A phenylalanine at the end of a helix, flanked by a leucine and a glycine, marks the site considered here on a bacterial Metanogen output domain-containing protein. All structures and outcomes below come from comparing computed models, not from measurement.

The target: MSEDWLAEALRNFQDAITKGTFEGIYSLDGEALDRVMHDQAEACVHAFVELFGIPADLDLDAFLEHMKYGGSSKVAIERDGNDILWREEHHGECMCPLVKRGVIRLDEKLCVCAINWLRMLVERHTDEPVRVELVESVAGGAENCTFRVRVGDE

The starting minibinder, of 91 residues: SIKEFVEELKELAREVKALAKAEGMSAKETGALFIKEGNKILKSFGFNEEQQKRGEIKFQSIAKQLAKPEVDIEFVLAFIDFLFEGEDDNN

That phenylalanine, Phe52, lies in the target's stretch from Glu50 to Gly53. A second stretch supplies helical Glu65, His66, Tyr69 and Gly70, then loop residues Gly71, Ser72 and Lys74. The binder meets both with its third helix (interface positions 50 to 65) and fourth helix (75 to 85), while Lys68 reaches in from the connecting loop. The starting design serves as the first lead.

## Mutant 1

Once p.Lys68Tyr + p.Phe79Leu + p.Leu83Gln is introduced, the predicted interaction weakens greatly. In the current lead, Lys68 forms a salt bridge with target Glu50, while binder Phe79 and Leu83 rest against target Phe52. The mutant cannot be placed reliably, so lost charge pairing and thinner nonpolar cover are only inferred causes.

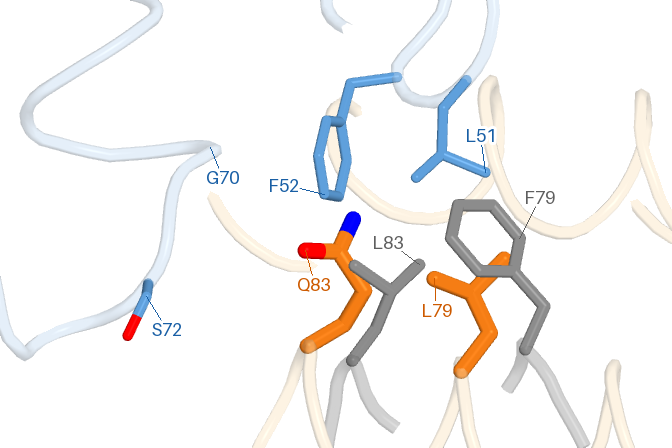
Binder p.Leu83Gln and p.Phe79Leu, with old side chains gray and new ones orange, beside target Leu51, Phe52, Gly70 and Ser72 in blue. In every panel, a dashed line is a polar contact in that particular model; the discussion ignores those that don't recur across predictions.

## Mutant 2

In the model, p.Gln60Tyr + p.Phe75Ile + p.Leu83Met appears to impair binding. Met83 keeps leucine's contact with target Phe52, but binder Ile75 loses target Leu51, and Tyr60 finds no steady partner where glutamine grazed target His66. Binder Lys58 also loses its hydrogen bond to the target's Tyr69 backbone. No single loss can be assigned the cost.

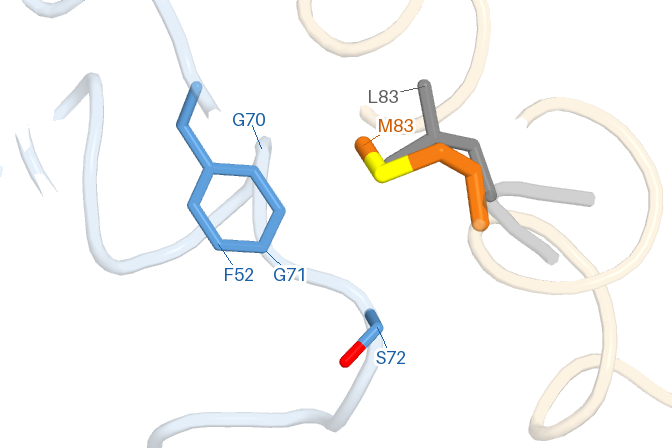
Binder p.Leu83Met with target Phe52, Gly70, Gly71 and Ser72.

## Mutant 3

After p.Ile57Ala + p.Lys58Ile + p.Phe82Gly, the binder is predicted to hold on far more loosely than the current lead. Ile57 ordinarily covers target His66, Tyr69 and Gly70, Lys58 hydrogen-bonds to the target backbone at Tyr69 and Gly71, and Phe82 meets target Phe52 and Ser72. No dependable pose emerges; trimming two large side chains and removing a hydrogen-bond donor probably undermines both helices' grip.

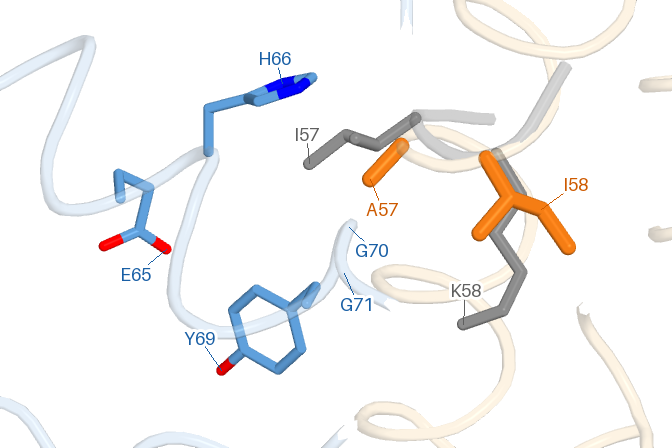
Binder p.Ile57Ala and p.Lys58Ile with target His66, Tyr69, Gly70 and Gly71.

## Mutant 4

Applied to this binder, p.Phe79Gln + p.Phe82Glu + p.Leu83Val yields a much looser predicted complex. All three original side chains gather around target Phe52. An amide, a carboxylate and a shorter branch would plausibly shelter its ring poorly, although the mutant's placement is too uncertain to show this.

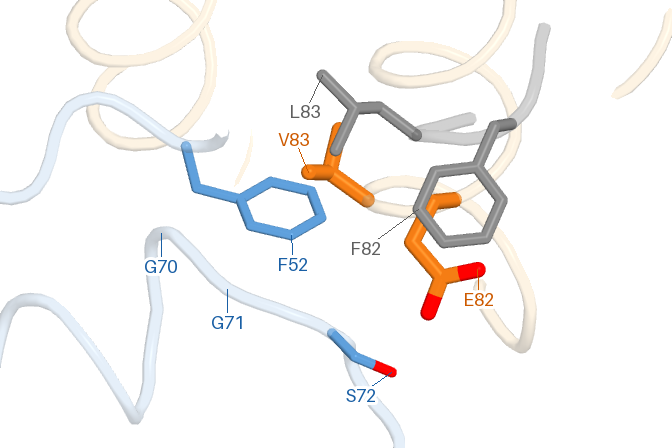
Binder p.Leu83Val and p.Phe82Glu with target Phe52, Gly71 and Ser72.

## Mutant 5

Relative to the current lead, p.Gln60His + p.Lys64Thr + p.Gln65Ala weakens the modelled association. Thr64 still touches target Gly53, and His60 gives up only a marginal contact. Ala65, however, loses glutamine's packing on target Leu51 and its hydrogen bonds to the target backbone at Glu50 and Leu51, the likeliest source of the decline.

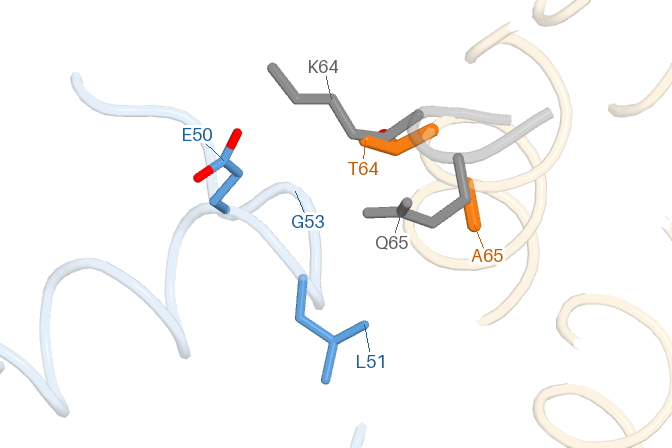
Binder p.Lys64Thr and p.Gln65Ala with target Glu50, Leu51 and Gly53.

## Mutant 6

Judged against the current lead, the predicted hold of p.Lys58Val + p.Ser61Phe + p.Gln65Ile is far looser. Each replaced residue hydrogen-bonds to the target backbone, Ser61 doing so at target Phe52. Nonpolar side chains cannot form such bonds, which may explain why no convincing arrangement is found.

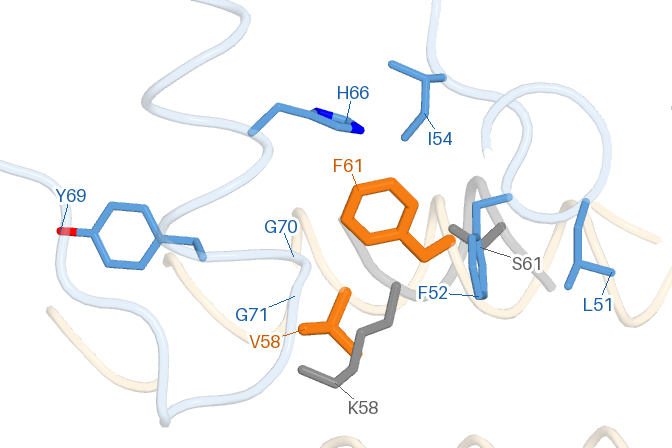
Binder p.Ser61Phe and p.Lys58Val with target Phe52, His66, Tyr69 and Gly71.

## Mutant 7

Once p.Glu50Met + p.Lys64Tyr + p.Phe79Leu is introduced, the predicted interaction strengthens. Binder Met50 lies against target Tyr69, which the glutamate only brushed. Tyr64 keeps lysine's contact with target Gly53 and adds packing and a hydrogen bond with target Glu50, while binder Leu83 gains target Gly71.

These gains presumably outweigh two losses: Leu79 scarcely reaches target Leu51 and Phe52, and binder Gln65 stops packing against that leucine. All three mutations are carried forward as the current lead.

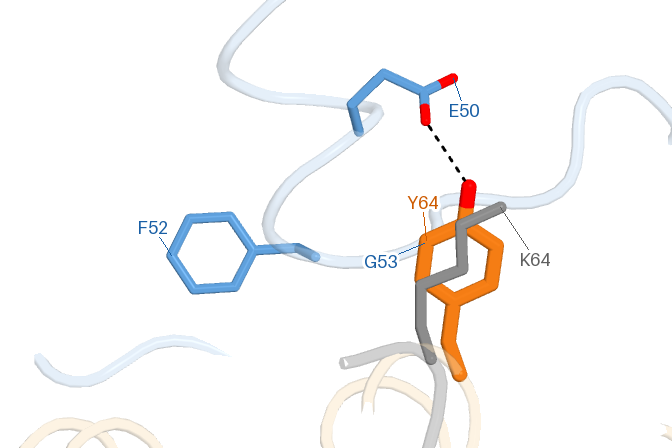
Binder p.Lys64Tyr with target Glu50, Phe52 and Gly53.

## Mutant 8

The combination p.Ile57Thr + p.Phe75Val + p.Phe82Tyr appears to have little effect on predicted binding. Thr57 retains isoleucine's partners, Tyr82 keeps the ring's contacts and adds a hydrogen bond to target Ser72, and binder Leu79 settles onto target Leu51 and Phe52. Against this, Val75 loses target Leu51, and binder Lys58 its bond to target Tyr69. The changes may cancel, and none is kept.

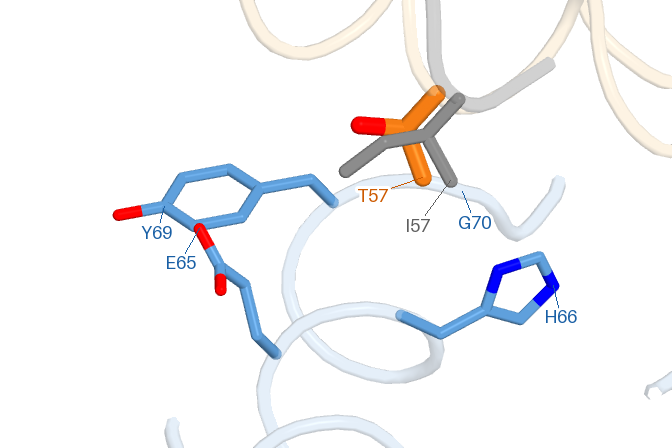
Binder p.Ile57Thr with target Glu65, His66, Tyr69 and Gly70.

## Mutant 9

After p.Ala27Lys + p.Lys43Asp + p.Leu79Phe, the binder is expected to hold the target more tightly than the current lead does. The restored Phe79 spans target Leu51 and Phe52, where leucine fell short. Positions 27 and 43, in the binder's second helix, make no lasting target contact before or after, so the ring is the probable, though not isolated, cause. This mutant becomes the current lead.

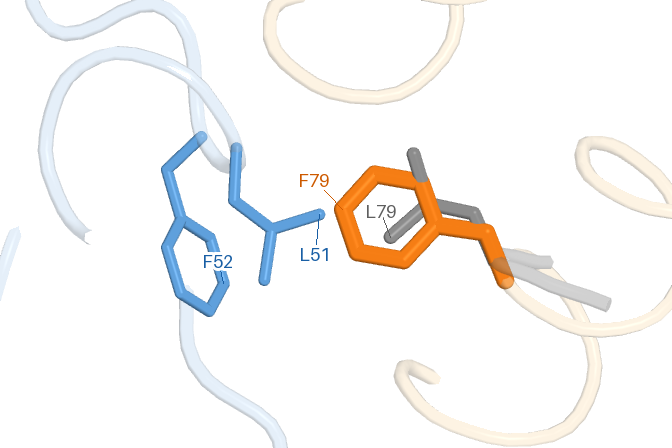
Binder p.Leu79Phe with target Leu51 and Phe52.

## Mutant 10

Applied to the current lead, p.Gln65Asn + p.Phe82Glu + p.Glu85Met yields a far looser binder in the model. The shorter Asn65 bonds to the target backbone at Leu51 but no longer at Glu50. Glu82 keeps target Ser72 but loses Phe52, an unlikely partner for a carboxylate. Met85 makes no steady contact where glutamate skimmed target Ser72, and binder Tyr64 stops packing against target Glu50.

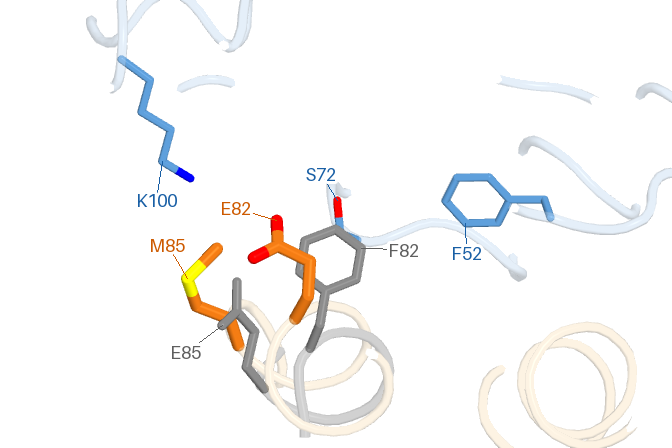
Binder p.Phe82Glu and p.Glu85Met with target Phe52, Ser72 and Lys100.

## Mutant 11

Relative to the current lead, p.Ser61Met + p.Phe79Val + p.Asn91Glu greatly weakens the computed association. Met61 touches target Phe52 and Gly70 but forfeits serine's hydrogen bond. Val79 loses target Leu51 and Phe52, and the terminal Glu91 a faint contact with target Lys74. Binder Tyr64 gains target Phe52, while Lys58 loses its bond to target Tyr69. The new packing seems poor compensation.

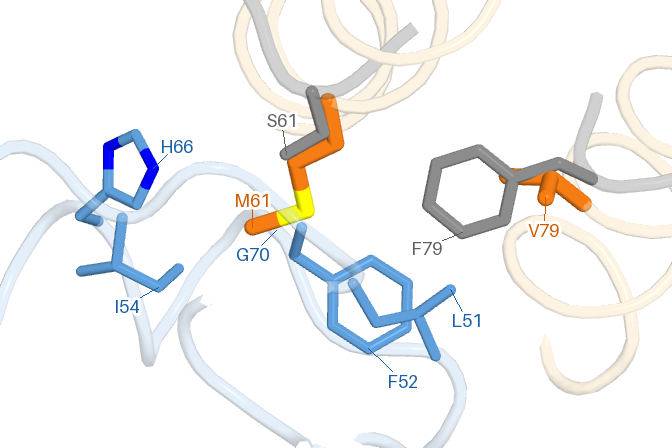
Binder p.Ser61Met and p.Phe79Val with target Leu51, Phe52 and Gly70.

## Mutant 12

Judged against the current lead, the modelled grip of p.Lys53Glu + p.Gln65Met + p.Leu83Pro is much looser. Without a trustworthy pose, the reasons are conjectural. Glu53 puts a like charge where lysine paired with target Glu65, binder Met65 cannot reproduce glutamine's hydrogen bonds, and proline may distort the fourth helix where leucine met target Phe52 and Gly71.

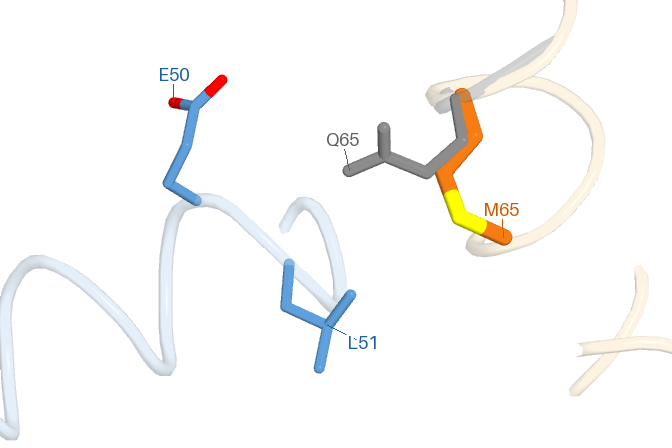
Binder p.Gln65Met, laid onto the earlier design's pose, with target Glu50 and Leu51.

## Mutant 13

Once p.Ile57Phe + p.Gln65Met + p.Phe82Met is introduced, the predicted interaction weakens sharply. Phe57 trades target Gly70 for Glu65. Binder Met65 exchanges backbone hydrogen bonds for packing against target Leu51 and Phe52, while Met82 keeps neither of the ring's contacts. Binder Tyr64 also loses its packing with target Glu50. Nonpolar character alone appears insufficient here.

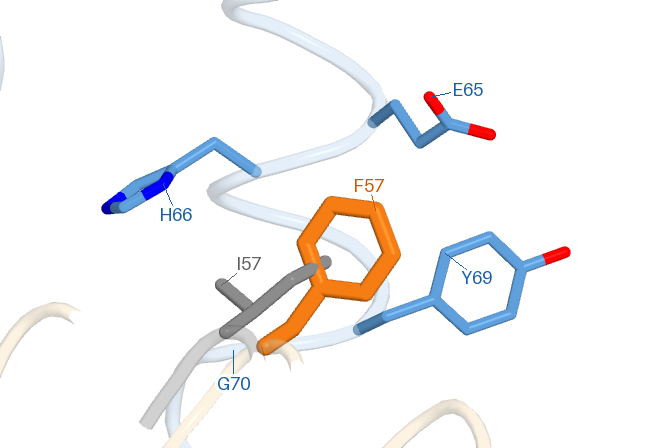
Binder p.Ile57Phe with target Glu65, His66, Tyr69 and Gly70.

## Mutant 14

The set p.Lys58Leu + p.Phe75Met + p.Phe79Leu appears to impair predicted binding severely. Neither Met75 nor Leu79 holds a steady contact, so target Leu51 loses both aromatic partners. Leu58 touches target Gly70 but lacks lysine's hydrogen bonds, and binder Ile57 slips off that glycine. Binder Arg54 takes over bonding to the target backbone at Tyr69 and Gly71, apparently without making up the deficit.

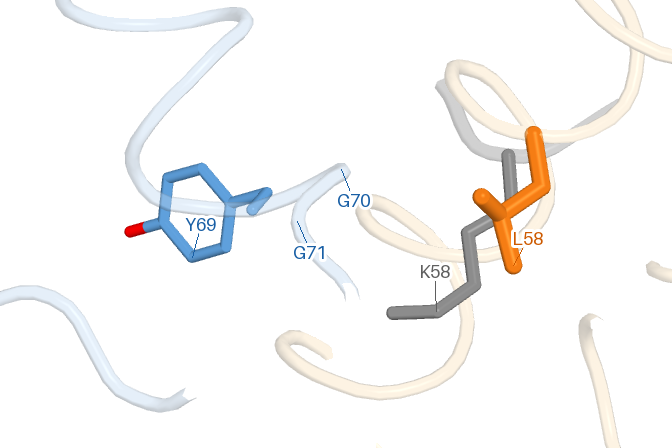
Binder p.Lys58Leu with target Tyr69, Gly70 and Gly71.

## Mutant 15

After p.Lys53Arg + p.Lys58Leu + p.Tyr64Phe, the modelled binder holds on more loosely than the current lead. Arg53 preserves the salt bridge with target Glu65. Phe64 keeps tyrosine's packing but, lacking the hydroxyl, cannot bond to target Glu50. With Leu58, binder Arg54 again assumes the backbone bonds, now from target Tyr69 through Gly71, and binder Ile57 again loses target Gly70. The polar groups removed at 58 and 64 may both matter.

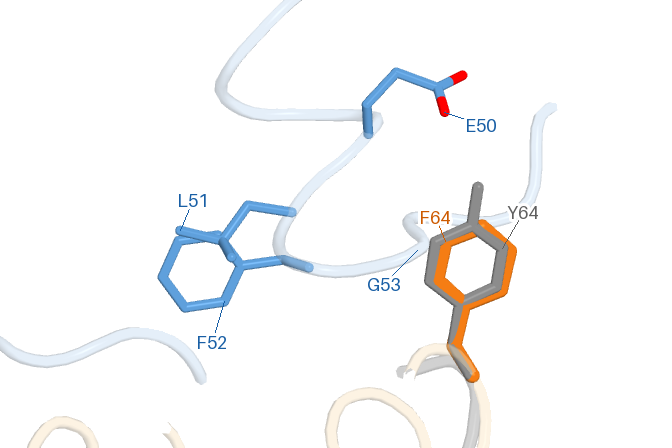
Binder p.Tyr64Phe with target Glu50, Leu51, Phe52 and Gly53.

## Mutant 16

Applied to this binder, p.Gln65Met + p.Lys68His + p.Leu83Glu yields far weaker predicted binding. Gln65 and Lys68 both engage target Glu50, by backbone hydrogen bond and salt bridge respectively, and neither methionine nor a mostly neutral histidine is a likely substitute. Glu83 may also bring charge against target Phe52, but no reliable geometry is available to confirm it.

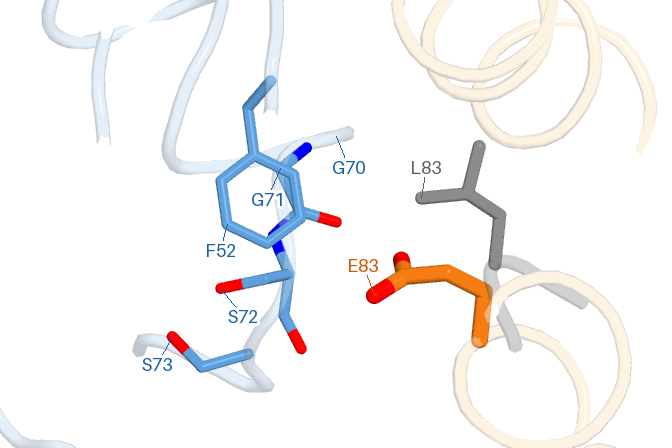
Binder p.Leu83Glu with target Phe52, Gly70, Gly71 and Ser72.

## Mutant 17

Relative to the current lead, p.Arg54Lys + p.Gln65Leu + p.Leu83Gln greatly weakens the predicted association. Lys54 still rests on target Tyr69. Leu65 touches target Leu51 without hydrogen bonds, and Gln83 keeps target Gly71 but loses Phe52. Binder Ile57, Ser61 and Phe79 lose packing with target Gly70, Phe52 and Leu51 respectively, suggesting that swapping polar and nonpolar roles unsettles the wider interface.

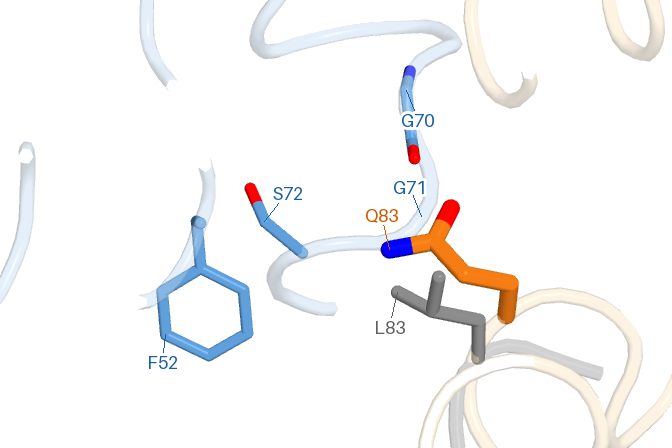
Binder p.Leu83Gln with target Phe52, Gly70, Gly71 and Ser72.

## The resulting design

The best design is mutant 9, predicted to bind far better than the start. With Phe79 restored, its net change is p.Ala27Lys + p.Lys43Asp + p.Glu50Met + p.Lys64Tyr.

Its sequence: SIKEFVEELKELAREVKALAKAEGMSKKETGALFIKEGNKILDSFGFNEMQQKRGEIKFQSIAYQLAKPEVDIEFVLAFIDFLFEGEDDNN

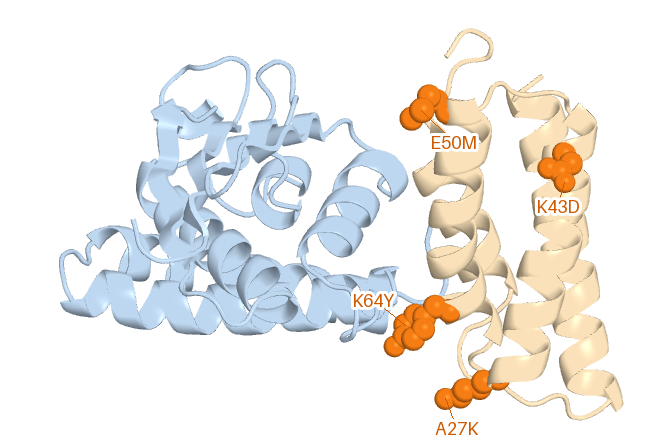
The whole final complex, with the target pale blue, the binder pale orange and side chains that differ from the start as orange spheres.

## What the target favors

Because every mutant combines three mutations, preferences at single positions remain inferences. The predictions favor nonpolar cover for target Leu51 and Phe52, supplied by binder Phe75, Phe79, Phe82 and Leu83. Phenylalanine seems preferable to leucine at 79, whereas Val75 and Tyr82 are tolerated together with Thr57. Over target Tyr69, the favored design places Met50, Arg54 and a compact, branched Ile57.

Around this packing, the predictions favor hydrogen bonds to the target backbone from binder Lys58, Ser61 and Gln65, a tyrosine at 64 offering ring and hydroxyl to target Glu50, and positive charges at 53 and 68 opposite target Glu65 and Glu50. They disfavor acidic, amide or very small side chains at binder positions 79, 82 and 83, proline in the fourth helix, and nonpolar replacements for the residues that hydrogen-bond to the target backbone.